Substitutions in a minibinder against Immunity protein 50

The target is Immunity protein 50 from Streptomyces.

Target sequence: MTLNWVELIQNLKELSALYPAPPPLHAVTLRSVHLNRYGPAVTLRMDLPEFPQKPPAEWREAGFDRFQCQLRFIAVEHFGMEGWRPPVTADLRLDRCGANRIRVSVESPDLRLTFEAADAVVIGHMTAFAVSQAGADDGPHRFVGKLDSRKFNSLPSLDEKTFYERI

Starting binder sequence: NLEDLESMLTLNEETARRAQEEYGDGKLPFVVSLPPGTTEEEAEEIVRSFLGPFFSSKLEIEVFPTDDPNVFLALVKEEQ

Structure prediction before any mutation:
Amino acid sequence: MTLNWVELIQNLKELSALYPAPPPLHAVTLRSVHLNRYGPAVTLRMDLPEFPQKPPAEWREAGFDRFQCQLRFIAVEHFGMEGWRPPVTADLRLDRCGANRIRVSVESPDLRLTFEAADAVVIGHMTAFAVSQAGADDGPHRFVGKLDSRKFNSLPSLDEKTFYERI
Amino acid sequence: NLEDLESMLTLNEETARRAQEEYGDGKLPFVVSLPPGTTEEEAEEIVRSFLGPFFSSKLEIEVFPTDDPNVFLALVKEEQ
């Protein structure tokens, strides 16, 4: 049975302020798949299909047109992945597959990604940015959250592991 | 610390570009940050140990250095 992703989010406060009616995860831009053996955890970083419904005025003034978030899944089992050919526009489905368990499916023409996880999802870092003409996210990002915005004004390099570890 | 360095593997747009240019497609191109001086043999063992909990089958793993001495490219495929 396909689930509404928002109902599984454990830390919904900041997202709800930006999206009173969060969209389904159809046609997201999947930017990265991050694997952490402690959990085991999978973090999917993606552009949401719509810009925030209630954005801070400064985001519009900066010309930002995309919103990106991390979804962290824990207690991951049966990870399977075939293909990785960015840019990846994909649909994310969540189905219940047991007591307190979900199956996550991410599909596009060039990607099939599936795994099972706990039915408690944590949102990690969230940002607003302006997408490039080539579809890249390598320009400035405005981070949601006071601590994050003090530390970051762009996506960090691979050496900055706290970007994926701290939620 | 060392455990933190060994805990993360990432697929992103840069990993796909590197794999496409150098090795073709058909394998998952992970990027992993490891301490300087990590040998390719050590990197392969770390990646195999890291990925074991995620996948249900044995993995083919090839590891290549990059221009950054802290970064390796790992090409990963499930064995049949």
């Amino acid at each position: 049975m396909t689930l509404n992703w928002v109902e599984l989010i454990q830390n919904l406060k900041e997202l709800s302020a930006l999206y009173p009616a969060p969209p389904p995860l159809h046609a997201v831009t999947l930017r990265s798949v991050h694997l952490n053996r402690y959990g085991p955890a999978v973090t999917l970083r993606m552009d949401l299909p719509e810009f925030p419904q209630k954005p801070p005025a400064e985001w519009r003034e900066a010309g930002f047109d995309r919103f990106q978030c991390q979804l962290r899944f824990i207690a991951v089992e049966h990870f399977g992945m075939e293909g990785w050919r960015p840019p990846v526009t994909a649909d994310l489905r969540l189905d219940r597959c047991g007591a307190n368990r979900i199956r996550v499916s991410v599909e596009s023409p060039d990607l099939r990604l599936t795994f099972e996880a706990a039915d408690a999802v944590v949102i990690g870092h969230m940002t607003a940015f302006a997408v490039s003409q080539a579809g890249a996210d390598d320009g400035p990002h405005r981070f949601v959250g006071k601590l994050d915005s003090r530390k970051f004004n762009s996506l960090p390099s691979l050496d900055e592991k706290t970007f994926y570890e701290r939620i | 610390n060392l455990e933190d360095l060994e805990s993360m593997l990432t697929l992103n747009e840069e990993t796909a570009r590197r794999a496409q240019e150098e090795y073709g497609d058909g394998k998952l191109p992970f990027v992993v940050s490891l301490p300087p001086g990590t040998t390719e043999e050590e990197a392969e063992e770390i990646v195999r140990s890291f990925l074991g909990p995620f996948f249900s089958s044995k993995l083919e793993i090839e590891v290549f250095p990059t221009d950054d001495p802290n970064v390796f490219l790992a090409l990963v495929k499930e064995e049949q």

Every structure and binding outcome here is a computational prediction, and none comes from an assay.

1. Do tyrosine in place of Glu3 and leucine in place of Ala16 make this a better binder? Result: No, it is predicted to be far worse. In the starting design, binder Glu3 only grazes target Tyr38, while binder Ala16 rests against target Pro86. Leucine may be too bulky beside that proline, but the mutant cannot be placed reliably on the target, so the cause is uncertain. The starting design remains the incumbent, the best design so far.

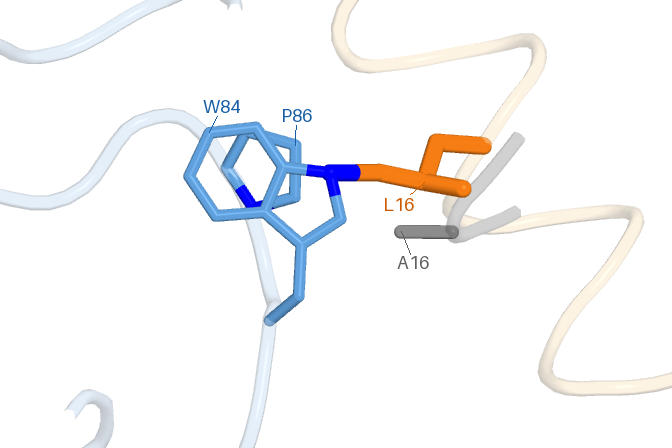
Leucine in place of binder Ala16 near target Trp84 and Pro86, with the old side chain gray, the new one orange and target residues blue. These views use one predicted model apiece and draw its polar contacts as dashes; the discussion ignores those that don't recur across predictions.

2. Do threonine in place of Ser7 and glutamate in place of Met8 improve the binder's complementarity with the target? Result: Yes, predicted binding improves. Met8, on the binder's first strand, lies against target His34 and Lys161. Glutamate hydrogen-bonds to target His34 and Asn36 and forms a salt bridge with Arg166, which suggests that an acid suits this polar, basic patch. In the adjoining binder loop, Thr7 loses serine's backbone hydrogen bond to target Arg37. Neither substitution is tested alone, and both enter the incumbent.

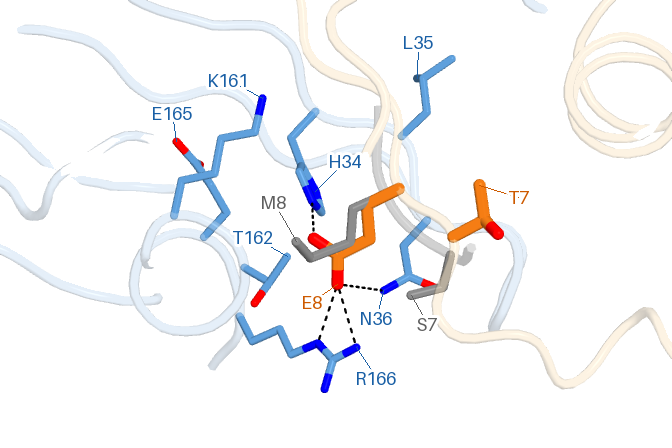
Glutamate in place of binder Met8 and threonine in place of Ser7, with target residues including His34, Asn36 and Arg166.

3. Which way does affinity move with asparagine in place of the binder's Ala16 and leucine in place of its Glu78? Result: Downward, in the prediction. Asn16, on the second helix, still meets target Pro86, but binder Asn12 and Pro29 lose their contacts with target Trp84, so the larger side chain may disturb its surroundings. Binder position 78 only skims the target near Met81 in either form. Neither substitution is kept.

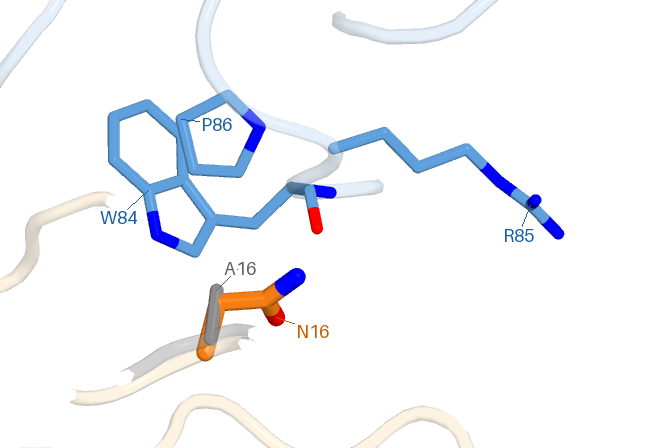
Asparagine in place of binder Ala16, beside target Trp84, Arg85 and Pro86.

4. Briefly, what do lysine in place of binder Leu5 and glutamine in place of Ala16 do to binding? Result: They are predicted to impair it severely. Leu5, on the first helix, brushes target Arg37, whereas lysine lies against target Lys161. Gln16 stays on target Pro86, but binder Asn12 loses its hydrogen bond to target Trp84, and binder Asp25 its salt bridge to target Arg85. Crowding at position 16 is again plausible, though not isolated. The incumbent stands.

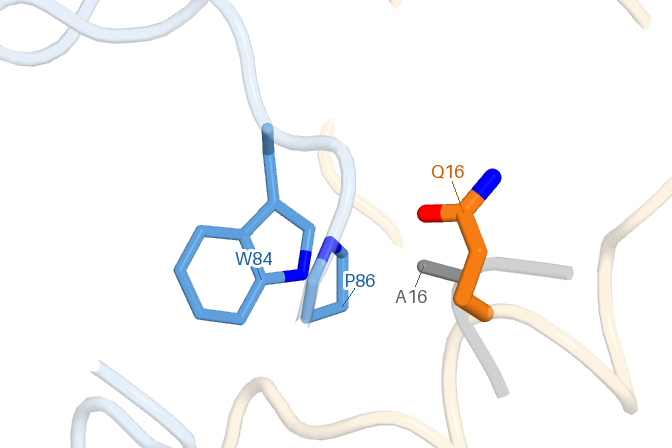
Glutamine in place of binder Ala16, with target Trp84 and Pro86.

5. May I ask whether serine in place of Glu13 and isoleucine in place of Leu28 reduce the binder's hold on the target? Result: Yes, the modelled hold is reduced. Glu13, on the second helix, forms a salt bridge with target Arg31 and touches Pro86, while the short, neutral serine makes no lasting contact. Ile28, on the second strand, meets target Met81 as leucine does. The binder also shifts, breaking the backbone hydrogen bond from its Leu9 to target Leu35, perhaps because it has lost an anchor. The mutant is dropped.

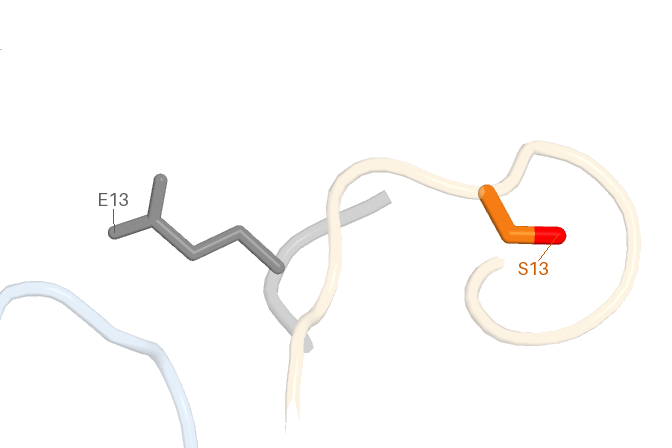
Serine in place of binder Glu13, with the old binder laid onto the new pose and no target residue near enough to draw.

6. Do glutamine in place of Thr10 and leucine in place of Glu78 make a better binder? Result: No, a worse one is predicted. Thr10, on the first strand, lightly touches target Ser32, Val33 and His34, and the longer glutamine settles against target His34 and Leu158. Binder Leu78, on the fourth strand, stays marginal. These contacts do not explain the decline, and the incumbent is unchanged.

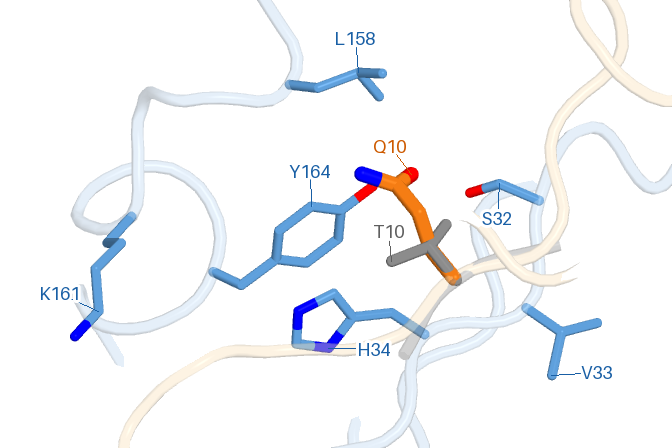
Glutamine in place of binder Thr10, with target residues including Ser32, His34 and Leu158.

7. Do isoleucine in place of binder Glu8 and glutamate in place of Ser49 improve the fit at the interface? Result: No, computed binding worsens. Isoleucine still leans on target His34, but a hydrocarbon side chain cannot keep the hydrogen bonds to target His34 and Asn36 or the salt bridge to Arg166. Position 49, on the binder's third helix, has no stable target contact before or after, so the lost polar bonds are the likelier cause. Glu8 and Ser49 stay.

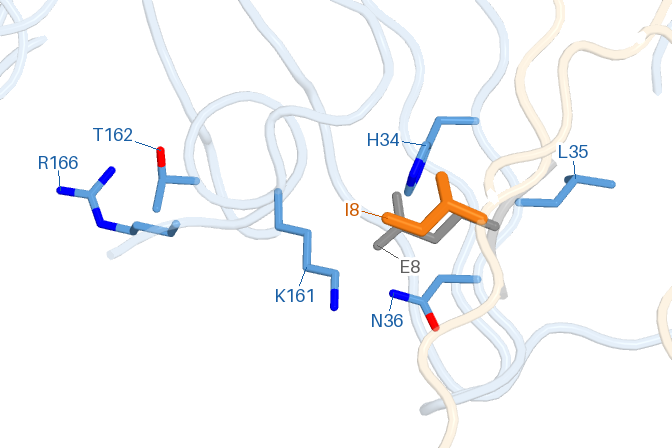
Isoleucine in place of binder Glu8, among target residues including His34, Asn36 and Arg166.

8. In which direction does affinity go with glutamine in place of both Asn12 and Ser56 in the binder's loops? Result: Steeply downward, as modelled. Asn12 has a hydrogen bond to target Trp84 that involves the backbone. Gln12 gives this up and lies against target Ser32 and Leu158, while binder Gln56 gains a hydrogen bond to target His78. The new contacts may be poor compensation for the lost link, although either substitution could be responsible. Both are discarded.

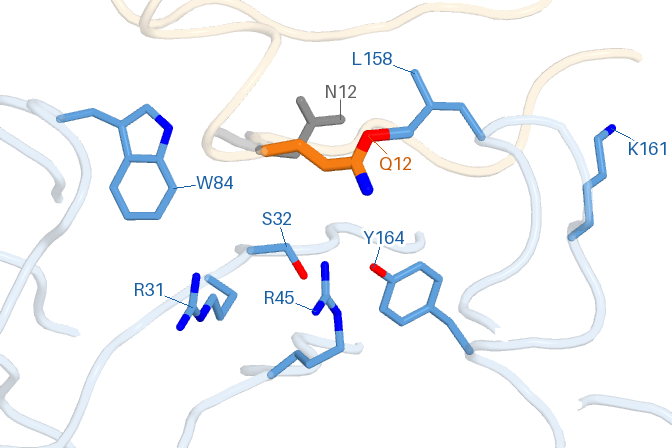
Glutamine in place of binder Asn12, with target residues including Ser32, Trp84 and Leu158.

9. In short, what does arginine in place of binder Gln20 do to binding? Result: It improves predicted binding. Glutamine, on the second helix, hardly reaches target Arg85, whereas arginine rests against it. This brings two positive charges close, but arginines can stack their flat ends and long stems, and the added packing may outweigh the repulsion. As the only substitution, Arg20 earns the credit and joins the incumbent.

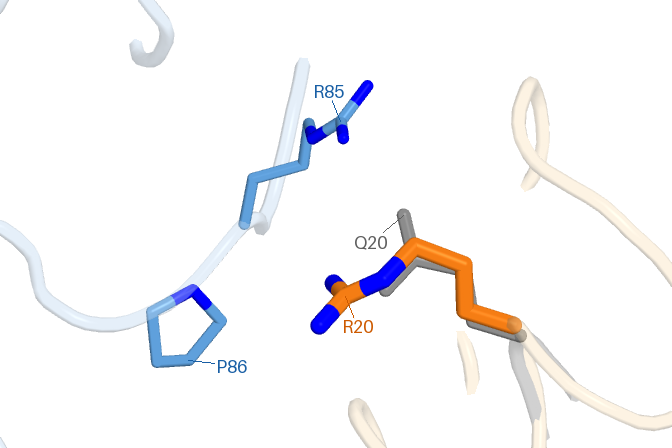
Arginine in place of binder Gln20, beside target Arg85 and Pro86.

10. Would you mind telling me whether tyrosine in place of Glu13 and glutamate in place of Leu28 loosen the binder's hold? Result: Yes, the hold is expected to be far weaker. No dependable bound arrangement emerges, leaving only the old contacts as clues. Tyrosine cannot reproduce the salt bridge to target Arg31, and glutamate puts a charge where leucine covers target Met81 and Gly83. Either could be costly, and neither is retained.

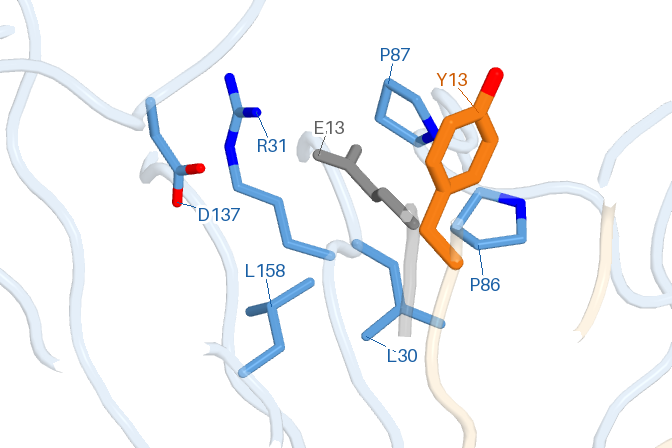
Tyrosine in place of binder Glu13, with target residues including Arg31, Pro86 and Asp137.

11. Is the binder better with glutamate in place of Leu11 and leucine in place of Phe30? Result: No, it is computed to be much worse. In the incumbent, Leu11 pairs its backbone with target Val33 and nestles against target Val33, Met81 and Trp84, while Phe30, on the second strand, meets target Leu35. The mutant's position on the target is unresolved. A charge probably suits that hydrophobic cluster poorly, and losing the aromatic ring may add to the harm. The incumbent stays.

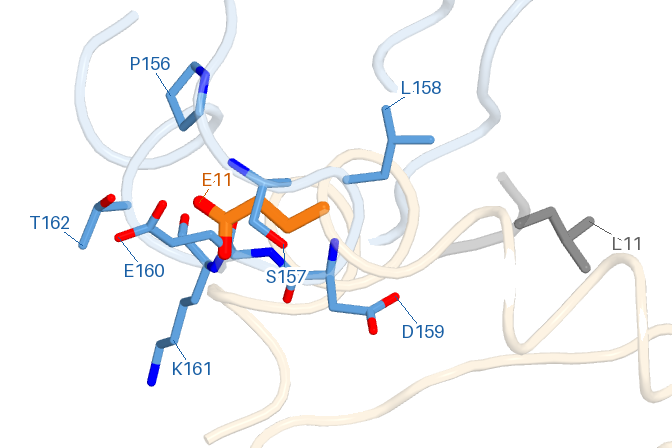
Glutamate in place of binder Leu11, with the mutant laid onto the earlier pose and target Pro156 through Thr162 drawn.

12. Does threonine in place of binder Asn12 improve complementarity with the target? Result: No, predicted binding worsens. The hydrogen bond to target Trp84 survives, but neighbouring binder Glu13 loses its packing against target Arg31. Threonine branches close to the backbone and may subtly reshape this loop. Keeping that hydrogen bond is apparently not enough, and Asn12 remains.

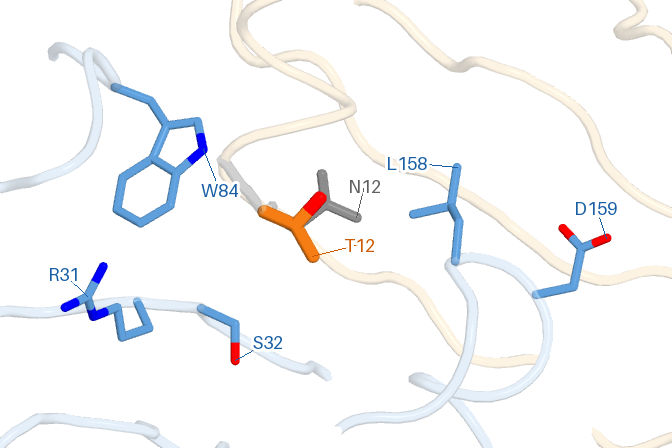
Threonine in place of binder Asn12, with target residues including Arg31, Ser32 and Trp84.

13. Where does affinity move with alanine in place of binder Glu13 and aspartate in place of Ser49? Result: Far downward, by prediction. Ala13 touches target Pro86 and makes a backbone hydrogen bond with target Arg31, but the salt bridge is gone. Asp49 loses serine's faint contact with target Arg37. The outcome fits a need for the charge pair at position 13, though a second substitution again clouds the cause. The mutant is set aside.

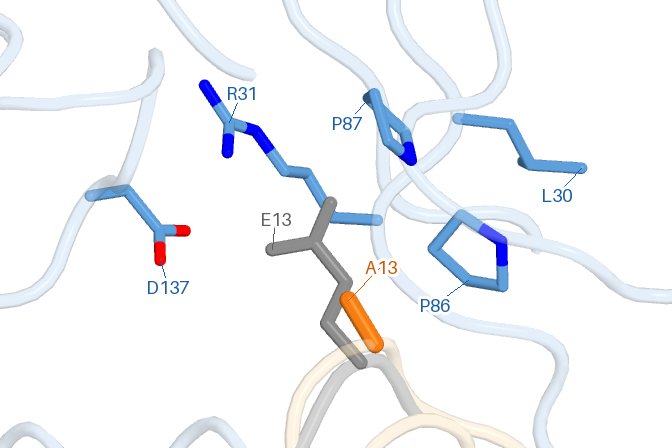
Alanine in place of binder Glu13, near target Leu30, Arg31, Pro86, Pro87 and Asp137.

14. Briefly, how does isoleucine in place of binder Thr10 affect binding? Result: It has no appreciable predicted effect. Isoleucine makes fuller contact with target Ser32 and His34 and reaches Tyr164, while binder Glu13 loses packing against target Arg31. The gains and losses may cancel, a reminder that touching more of the target need not help. The incumbent keeps Thr10.

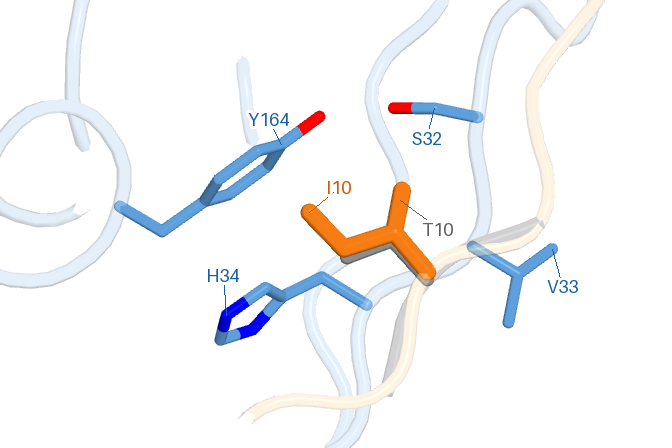
Isoleucine in place of binder Thr10, beside target Ser32, Val33, His34 and Tyr164.

15. If I may ask, do lysine in place of Glu21 and alanine in place of Pro53 weaken the binder's hold? Result: No, the modelled hold becomes firmer. Position 21 has no lasting target contact in either form, Ala53 just reaches target Pro40 and Val76, and binder Asp25 gains packing against target Arg85. These small changes explain little, though removing a proline may ease the binder's third helix. Both substitutions are carried forward.

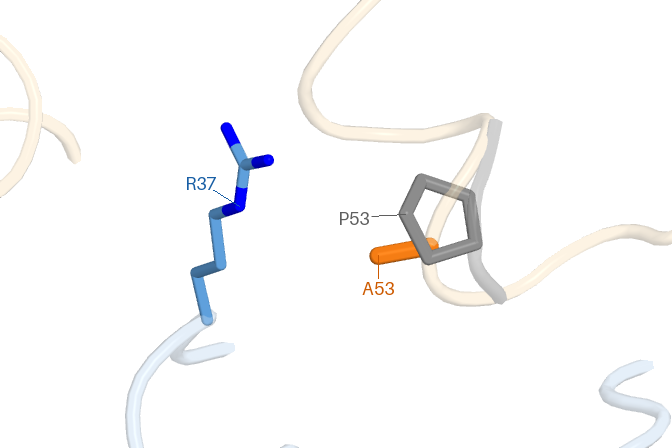
Alanine in place of binder Pro53, with target Arg37.

16. Do proline in place of Leu11 and glutamate in place of Ser49 make this a better binder? Result: No, the prediction is a worse one. Proline lacks the amide hydrogen used in strand pairing, which may explain the lost backbone bond to target Val33. Leucine's contacts with target Met81 and Trp84 vanish too, the binder shifts, and its Leu9 no longer pairs with target Leu35. Binder Glu49 and Glu6 gain hydrogen bonds to target Arg37 and His34, respectively, but the incumbent prevails.

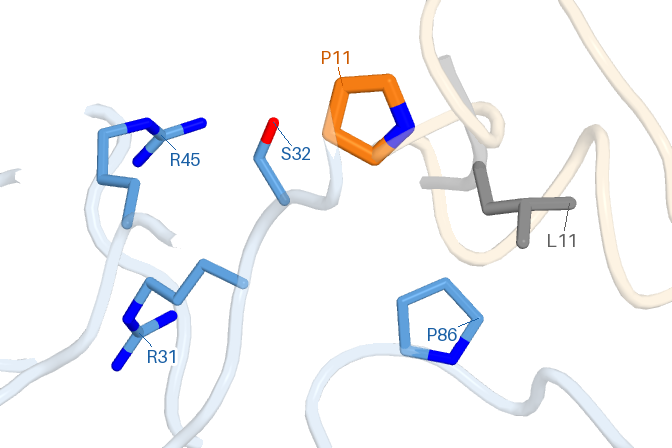
Proline in place of binder Leu11, with the old binder laid onto the new pose near target Arg31, Ser32, Arg45 and Pro86.

17. Do isoleucine in place of binder Phe50 and glutamate in place of Val71 improve complementarity at the interface? Result: Yes, computed binding improves. Phe50, on the third helix, touches target Leu35, Asn36 and Arg37, and isoleucine keeps only Arg37. Binder Thr7 now hydrogen-bonds to target Asn36 and the backbone of Arg37, possibly because the smaller side chain leaves room, although binder Phe54 loses its backbone bond to target Phe79. Glu71, on the fourth strand, gives up valine's slight touch on target Asp159. Both substitutions are kept, with their separate contributions unknown.

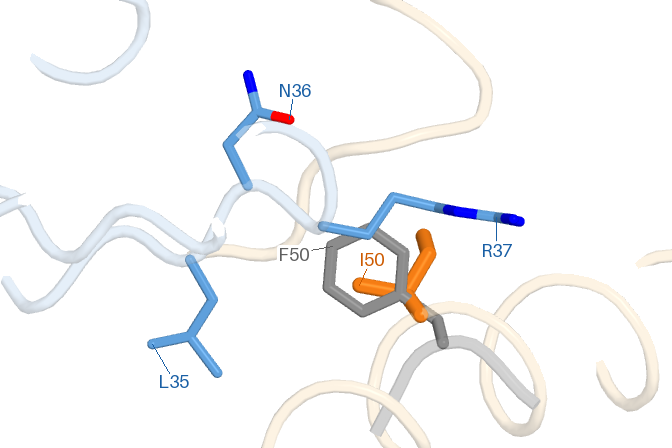
Isoleucine in place of binder Phe50, beside target Leu35, Asn36 and Arg37.

The best design overall is this last mutant, which carries Thr7, Glu8, Arg20, Lys21, Ile50, Ala53 and Glu71. It is predicted to bind far better than the starting design, with a confidently modelled interface.

Final binder sequence: NLEDLETELTLNEETARRARKEYGDGKLPFVVSLPPGTTEEEAEEIVRSILGAFFSSKLEIEVFPTDDPNEFLALVKEEQ

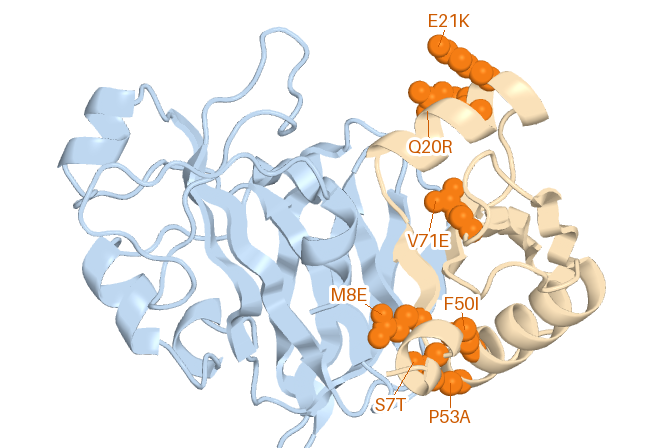
The whole final complex, with the target pale blue, the binder pale orange and side chains that differ from the start as orange spheres.

What does this target want from a binder? The predictions favor a strand that pairs backbone to backbone with the target, binder Leu9 with target Leu35 and binder Leu11 with target Val33. Hydrophobic side chains accompany it: binder Leu11, Leu28 and Pro29 cover the patch around target Met81 and Trp84, while binder Phe30, Phe54 and Phe55 cover the region of target Leu35 and Phe79.

Around that core, they favor glutamate at binder position 8 for target His34 and Asn36, glutamate at 13 for target Arg31, asparagine at 12 beside target Trp84, and a small alanine at 16 against target Pro86. Target Arg85 takes a salt bridge from binder Asp25 and packing from binder Arg20, the only substitution predicted to help on its own. Binder Thr7, Ile50 and Ala53 gather around target Arg37, each favored as part of a pair of substitutions.

The predictions argue against charge or proline at binder position 11, charge at 28, larger residues at 16, and replacing Glu8, Asn12 or Glu13. Except for Asn12, these cautions are inferred from mutants with two substitutions.